# Nanobody substitutions against a MazF family toxin

The target is a MazF family toxin from a Lactobacillaceae toxin-antitoxin system.

Target sequence: MKIENTDIVYAYVRFSDKSGGKSRPVLIFQMPGYPLIAYKITSRYDNKPDYLKRVFYEIKHWQEAGLRKKSWVDTAFKIDMNRLQIVSIFGQLHIEDVIGLRDFINQL

Starting nanobody, numbered sequentially rather than by an antibody scheme: QVQLQESGGGLVQPGGSLRLSCAASGDTFSILFTGWYRQSPGKQRELVATISSSNYKYHVYSVKGRFTISRENAKNAWYLQMNSLKPEDTGVYYCHALTSRLLDSWGQGTQVTVSS

A model of the two together, with the target as the first chain:
Amino acid sequence: MKIENTDIVYAYVRFSDKSGGKSRPVLIFQMPGYPLIAYKITSRYDNKPDYLKRVFYEIKHWQEAGLRKKSWVDTAFKIDMNRLQIVSIFGQLHIEDVIGLRDFINQL
Amino acid sequence: QVQLQESGGGLVQPGGSLRLSCAASGDTFSILFTGWYRQSPGKQRELVATISSSNYKYHVYSVKGRFTISRENAKNAWYLQMNSLKPEDTGVYYCHALTSRLLDSWGQGTQVTVSS
């Protein structure tokens, strides 16, 4: 299975203490000058406190990316690639969201 | 680095057609997304169409069914076939590439004018 930058995948994410893990959608995303990592994708936004909402990027083209509903990238929830077991590829982030997320992260 | 050169713009009557071409040189194996943007006077530059590395094609609603993006990998080129042109399609068209390191490359732009 070939994974590229900007792919959205369903992956088993091991907890950092190795006590187990949880499967979830994640975005494979490499910023210029940084290693490839994954970010958590969530559809749960409205009940979050404002300090968390400030670091959630709203995916504008979630349908084209293979997601079932409106979703956000949690830019504070970074996942090392060695913690992932990729189950399947949902799709690829739309270019406007790739550019939007890059710009969003650069402004933090 | 990736260098881009557009061609194919011009003056055309409403209902006419044009084909834009973009030729890429340099580190073309790093290209992740290819596409076309346009800018009308007094407006911000907007996406028109894009092809992803997985050959997923996207066209904005205003051009869907009239414009077709395509790619010719052997030539490091991509194209925008523009049919049924309308005056609101007038603007400068820029080819665009986004690399796997998320770096932009832009062409210099080619003018498309749709007028009676």

All structures here are computed, so every effect on binding is a prediction, not a measurement.

Round 1 makes the substitutions Y56L and L102F, which are predicted to impair binding greatly. In CDR2, Y56 rests against target E64, while leucine finds no steady partner. In CDR3, L102 lies against target F29, P32, V98 and R102. Phenylalanine reaches target N5 and T6 but leaves P32, as does the binder's L103. The ring may fit poorly here, though either substitution could be responsible. The starting nanobody remains the parent, the best design so far.

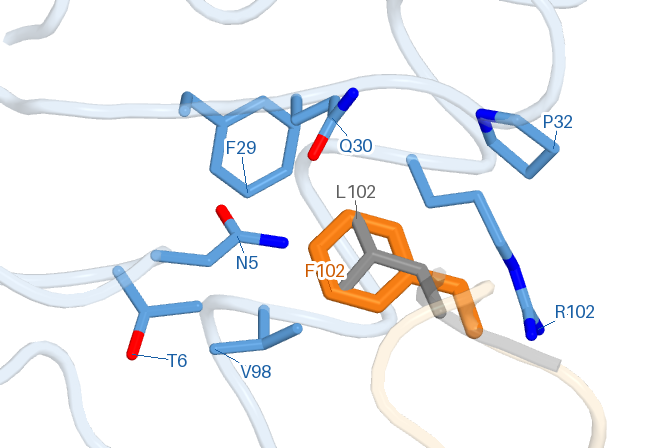
L102F near target N5, T6, F29, P32, V98 and R102, with the old side chain in gray, the new one in orange and target residues in blue. In every panel, a dashed line is a polar contact in that particular model; the text goes by what most predictions agree on, which may be fewer bonds.

Round 2 pairs Y56N with R101Q, and the combination is predicted to improve binding. Position 56 trades its packing against target E64 for a hydrogen bond to target Q92, and the binder's S54 gains one to target E4. CDR3 position 101 only grazes the target before and after, so the new polar contacts are the more visible explanation. Both substitutions enter the parent.

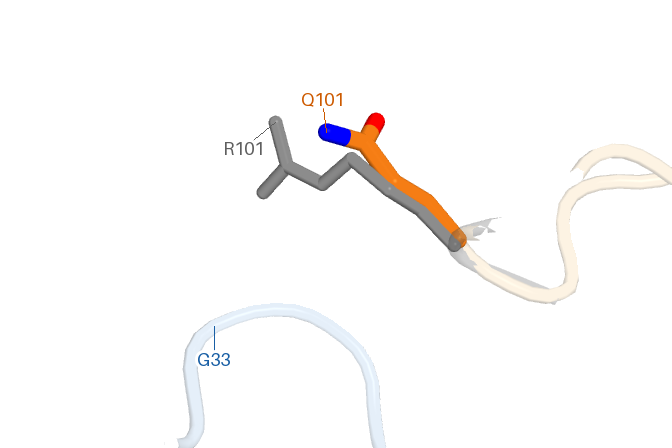
R101Q beside target G33.

In round 3, F33H and N56Q are predicted to impair binding. In CDR1, histidine keeps phenylalanine's contacts with target Q92, I95 and V98 and adds a hydrogen bond to T6. The binder's Q56 bonds to the target backbone at E64 and Q92, while its L102 leaves target P32. The new bonds may not repay the cost of placing a more polar ring against hydrophobic side chains. The parent stays.

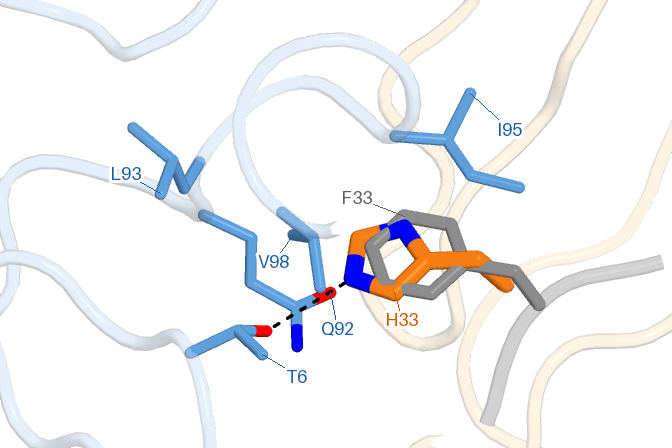
F33H among target T6, Q92, I95 and V98.

Round 4 tries F33L with L102F and is predicted to impair binding severely. The variant has no reliable modeled placement, so its contacts cannot be read. In the parent, both replaced residues touch target V98, and reshaping them together may spoil the fit around that helix. Neither substitution is kept.

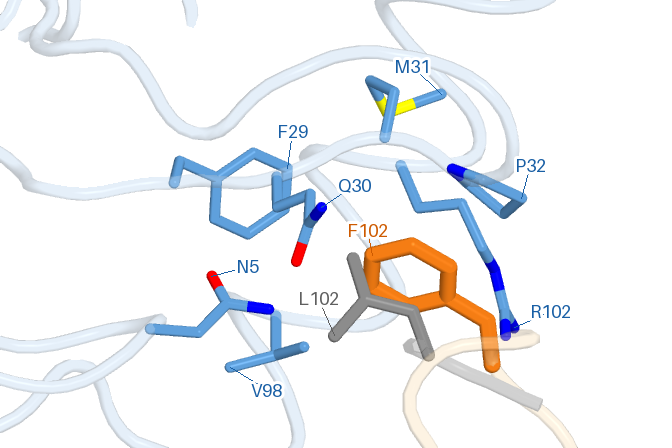
L102F with target F29, P32, V98 and R102.

Round 5 brings H96K and D104Y to CDR3, a pair predicted to impair binding sharply. The binder's H96 only brushes target I95 and I99, whereas lysine forms a salt bridge with target E96. Tyrosine at 104 leans on target I99 but gives up aspartate's salt bridge to target R102. The binder's L32 and L47 also lose their packing. The new charge pair apparently cannot make up for these losses, and the parent is unchanged.

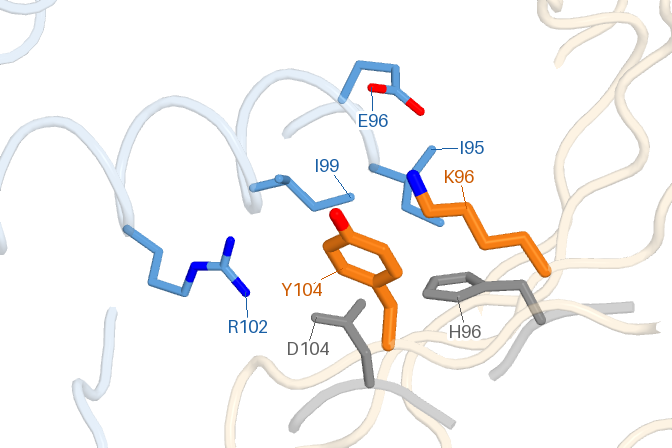
D104Y and H96K facing target I95, E96, I99 and R102.

L98F and S100T, in round 6, are predicted to impair binding strongly. In CDR3, L98 touches target V98, and phenylalanine spreads across I95 and I99 as well. However, threonine at 100 loses the backbone hydrogen bond to target N5, and the binder's L32 leaves target E4 and N5. Extra bulk may shift the loops away from that edge of the site. The pair is dropped.

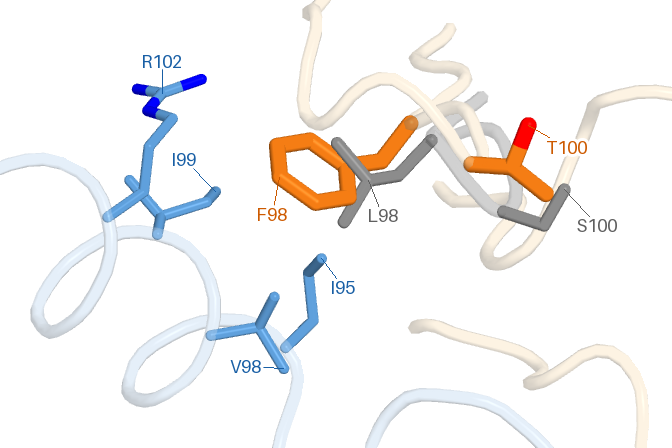
L98F and S100T with target I95, V98, I99 and R102.

Round 7 introduces L32E and Y58R, which are predicted to impair binding heavily. In CDR1, L32 rests on target E4, N5 and T6. Glutamate gains a hydrogen bond to target Q92 but brings its negative charge close to E4, which is probably repulsive. In CDR2, arginine loses tyrosine's packing against target E64 and H94. Hydrogen bonds from the binder's S53 and N56 disappear too, and the parent stands.

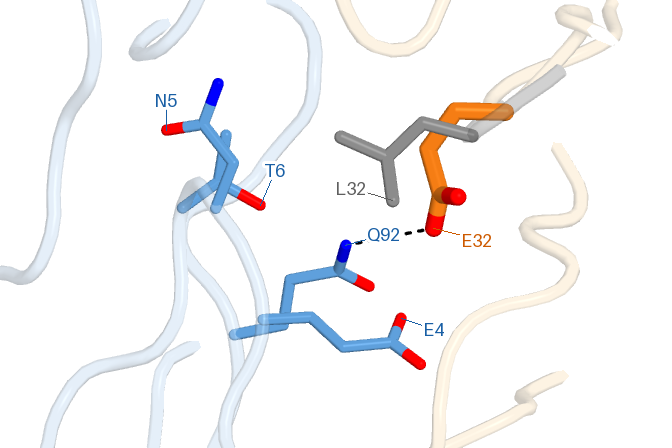
L32E near target E4, N5, T6 and Q92.

Round 8 combines L103V with D104E and is predicted to improve binding. Position 103 has no lasting target contact with either side chain. Glutamate at 104 preserves the salt bridge to target R102 and, being one carbon longer, also lies against I99, which the binder's L98 now touches too. Keeping the charge while adding reach is a plausible reason, although D104E is not tested alone. This variant becomes the parent.

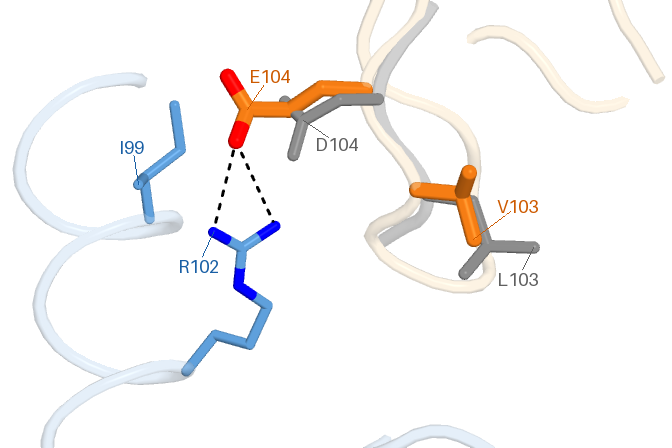
D104E and L103V with target I99 and R102.

Round 9's substitutions, L98T and S100Q, are predicted to impair binding. Leucine at 98 spans target I95, V98 and I99, but the smaller, more polar threonine reaches only I95. Glutamine at 100 retains the backbone hydrogen bond to target N5, although the binder's L32 slips off that residue. Thinner coverage of the hydrophobic helix face is the likely cost, and the parent is retained.

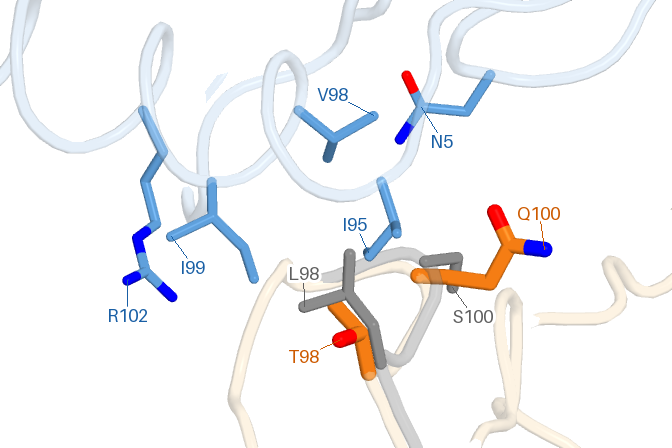
L98T and S100Q with target N5, I95, V98 and I99.

In round 10, S53A and Y58W together are predicted to improve binding. Alanine gives up serine's hydrogen bond to target E4, so that bond appears dispensable. Tryptophan sits against target E64 and H94 just as tyrosine does. No new partner explains the gain, though the broader ring may cover the same patch more fully. Both CDR2 substitutions are carried forward.

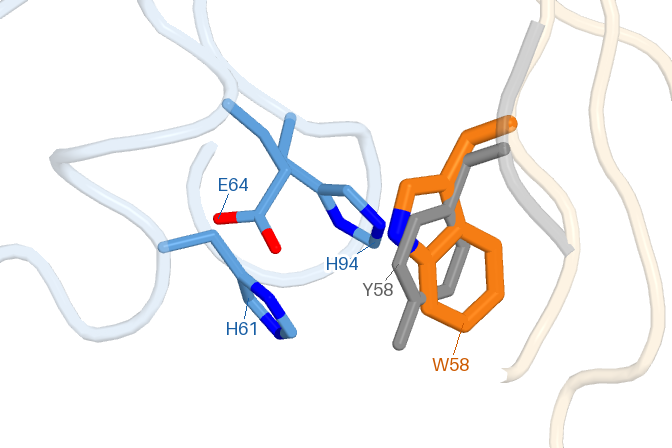
Y58W beside target H61, E64 and H94.

Round 11 tests F33Y and S100N, and predicted binding is essentially unchanged. Tyrosine keeps the ring against target Q92, I95 and V98 and adds hydrogen bonds to T6 and the backbone of L93. Position 100 only skims target N5 and Q30 either way. The added bonds may just offset the cost of taking a hydroxyl out of water. The parent stays as it is.

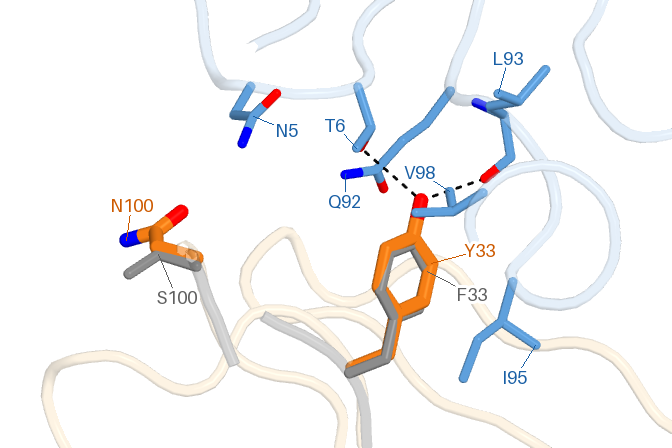
F33Y and S100N with target N5, T6, Q92, L93, I95 and V98.

With L32I and F33Q, round 12 is predicted to impair binding greatly. Position 32 makes only glancing contact before and after. Glutamine at 33 still touches target Q92 and bonds to the backbone of L93, but loses I95 and V98. The binder's S52 also loses its bond to target Q92, and its L98 leaves target I99. A flexible amide seems a poor replacement for the ring, and the variant is set aside.

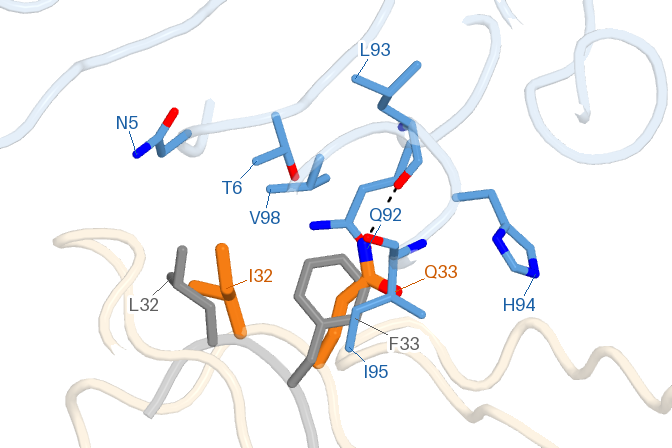
F33Q and L32I near target N5, T6, Q92, L93, I95 and V98.

Round 13 joins F33Y to N56Y and is predicted to leave binding about the same. Tyrosine at 33 again keeps its packing and bonds to target T6 and L93. At 56, asparagine by now makes only faint contact with target Q92, while tyrosine settles against G91 and Q92. These extra contacts bring no clear benefit, so the parent remains.

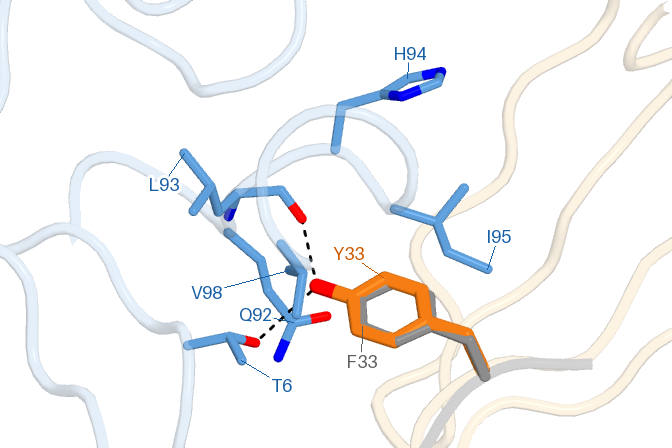
F33Y among target T6, Q92, L93, I95 and V98.

F33Q and S100R follow in round 14, where they are predicted to impair binding. Glutamine touches target I95 and bonds to the L93 backbone but loses Q92 and V98. Arginine, unlike the loosely placed serine, forms a salt bridge with target E4 and a backbone hydrogen bond to N5. The binder's S52, L98 and L102 each give up contact. Losing the ring probably outweighs the new charge pair, and neither change is kept.

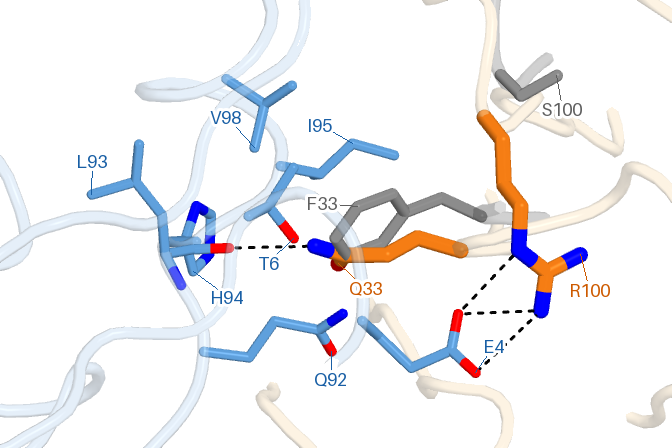
F33Q and S100R with target E4, Q92, L93, I95 and V98.

Round 15 makes H96F and Q101T, a combination predicted to impair binding severely. Phenylalanine presses against target I95, which histidine only grazes, and position 101 stays at the fringe near target P32. The contacts do not explain this result. The parent is unchanged.

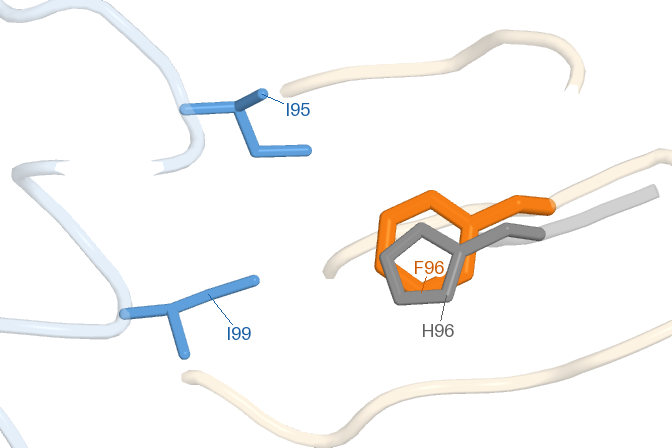
H96F beside target I95 and I99.

In round 16, F33Y with L102K is predicted to impair binding sharply. No dependable arrangement of the complex emerges. Because F33Y is tolerated in rounds 11 and 13, suspicion falls on lysine, which would put a positive charge where leucine nestles against target F29, P32 and the likewise positive R102. The pair is discarded.

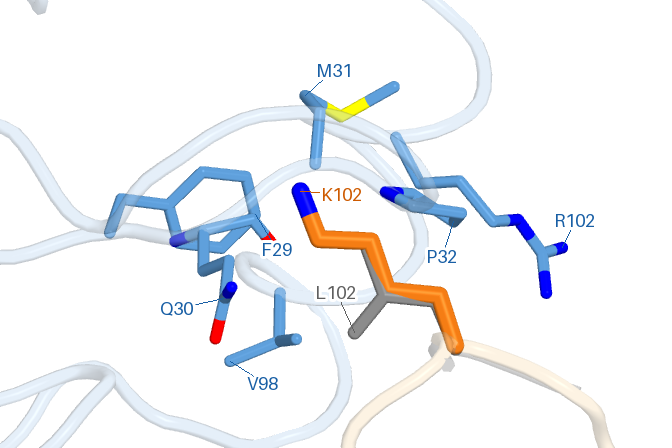
L102K, laid onto the parent's pose, near target F29, P32, V98 and R102.

Round 17 pairs S52G with L98F and is predicted to impair binding strongly. Glycine removes the CDR2 serine's hydrogen bond to target Q92, though the backbone of the binder's A53 picks one up. Phenylalanine touches target I95, V98 and I99 as leucine does, but the binder's E104 loses both target I99 and its salt bridge to R102. As in round 6, the ring may displace neighboring contacts. The parent stands.

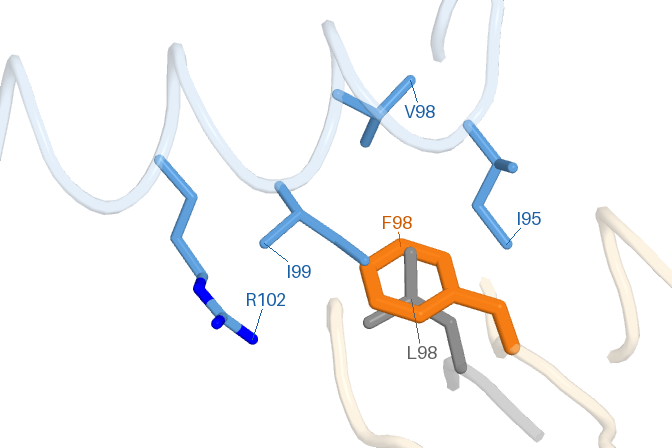
L98F against target I95, V98, I99 and R102.

Round 18 applies L32I and S52T, which are predicted to impair binding. Position 32 remains marginal, near target T6. Threonine at 52 touches target Q92 without making serine's hydrogen bond, perhaps because its methyl group turns the hydroxyl away. Neither substitution is adopted.

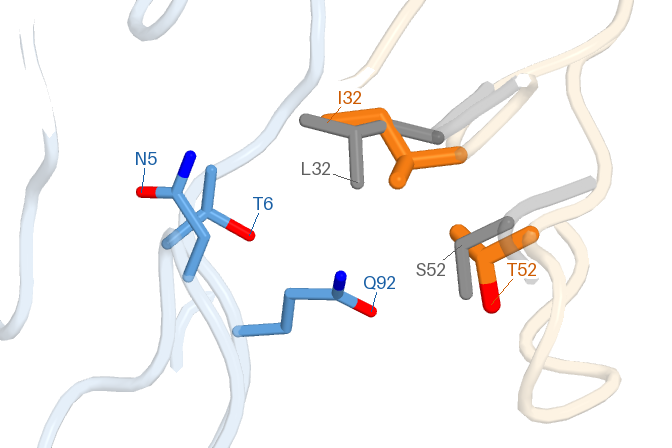
S52T and L32I with target N5, T6 and Q92.

The best design overall is the parent from round 10. It carries S53A, Y56N, Y58W, R101Q, L103V and D104E, which together are predicted to improve binding greatly over the start, with a confidently modeled interface.

Final sequence: QVQLQESGGGLVQPGGSLRLSCAASGDTFSILFTGWYRQSPGKQRELVATISASNNKWHVYSVKGRFTISRENAKNAWYLQMNSLKPEDTGVYYCHALTSQLVESWGQGTQVTVSS

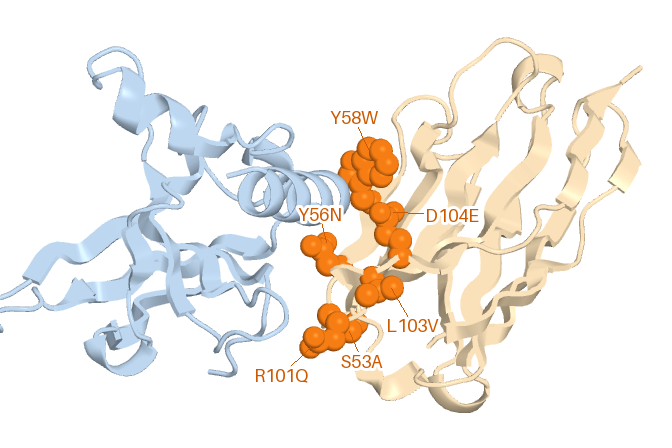
The whole final complex, with the target in pale blue, the binder in pale orange and the side chains that differ from the start as orange spheres.

Against this target, the predictions favor a binder that covers the hydrophobic helix face of I95, V98 and I99 with side chains of matching size. Binder position 33 does best with phenylalanine or tyrosine. Position 98 favors leucine, since variants with threonine or phenylalanine fare worse. Position 102 also favors leucine, set against target F29, P32 and R102. The binder's L47 and T50 add packing against target E96 and I95, though neither is varied.

Around that core, the predictions favor glutamate at binder position 104 to pair with target R102, serine at 52 to bond with target Q92, and a large aromatic at 58 against target E64 and H94. The binder's S54 supplies a hydrogen bond to target E4. Substitutions always come in pairs here, so each single-position preference is an inference.

The predictions argue against polar replacements for the ring at binder position 33, extra bulk at 98, an aromatic or positive side chain at 102, and an acid at 32 beside target E4. They also favor leaving the binder's H96 alone. Above all, they favor keeping the existing hydrophobic fit and the salt bridge to target R102 over trading either for new contacts elsewhere.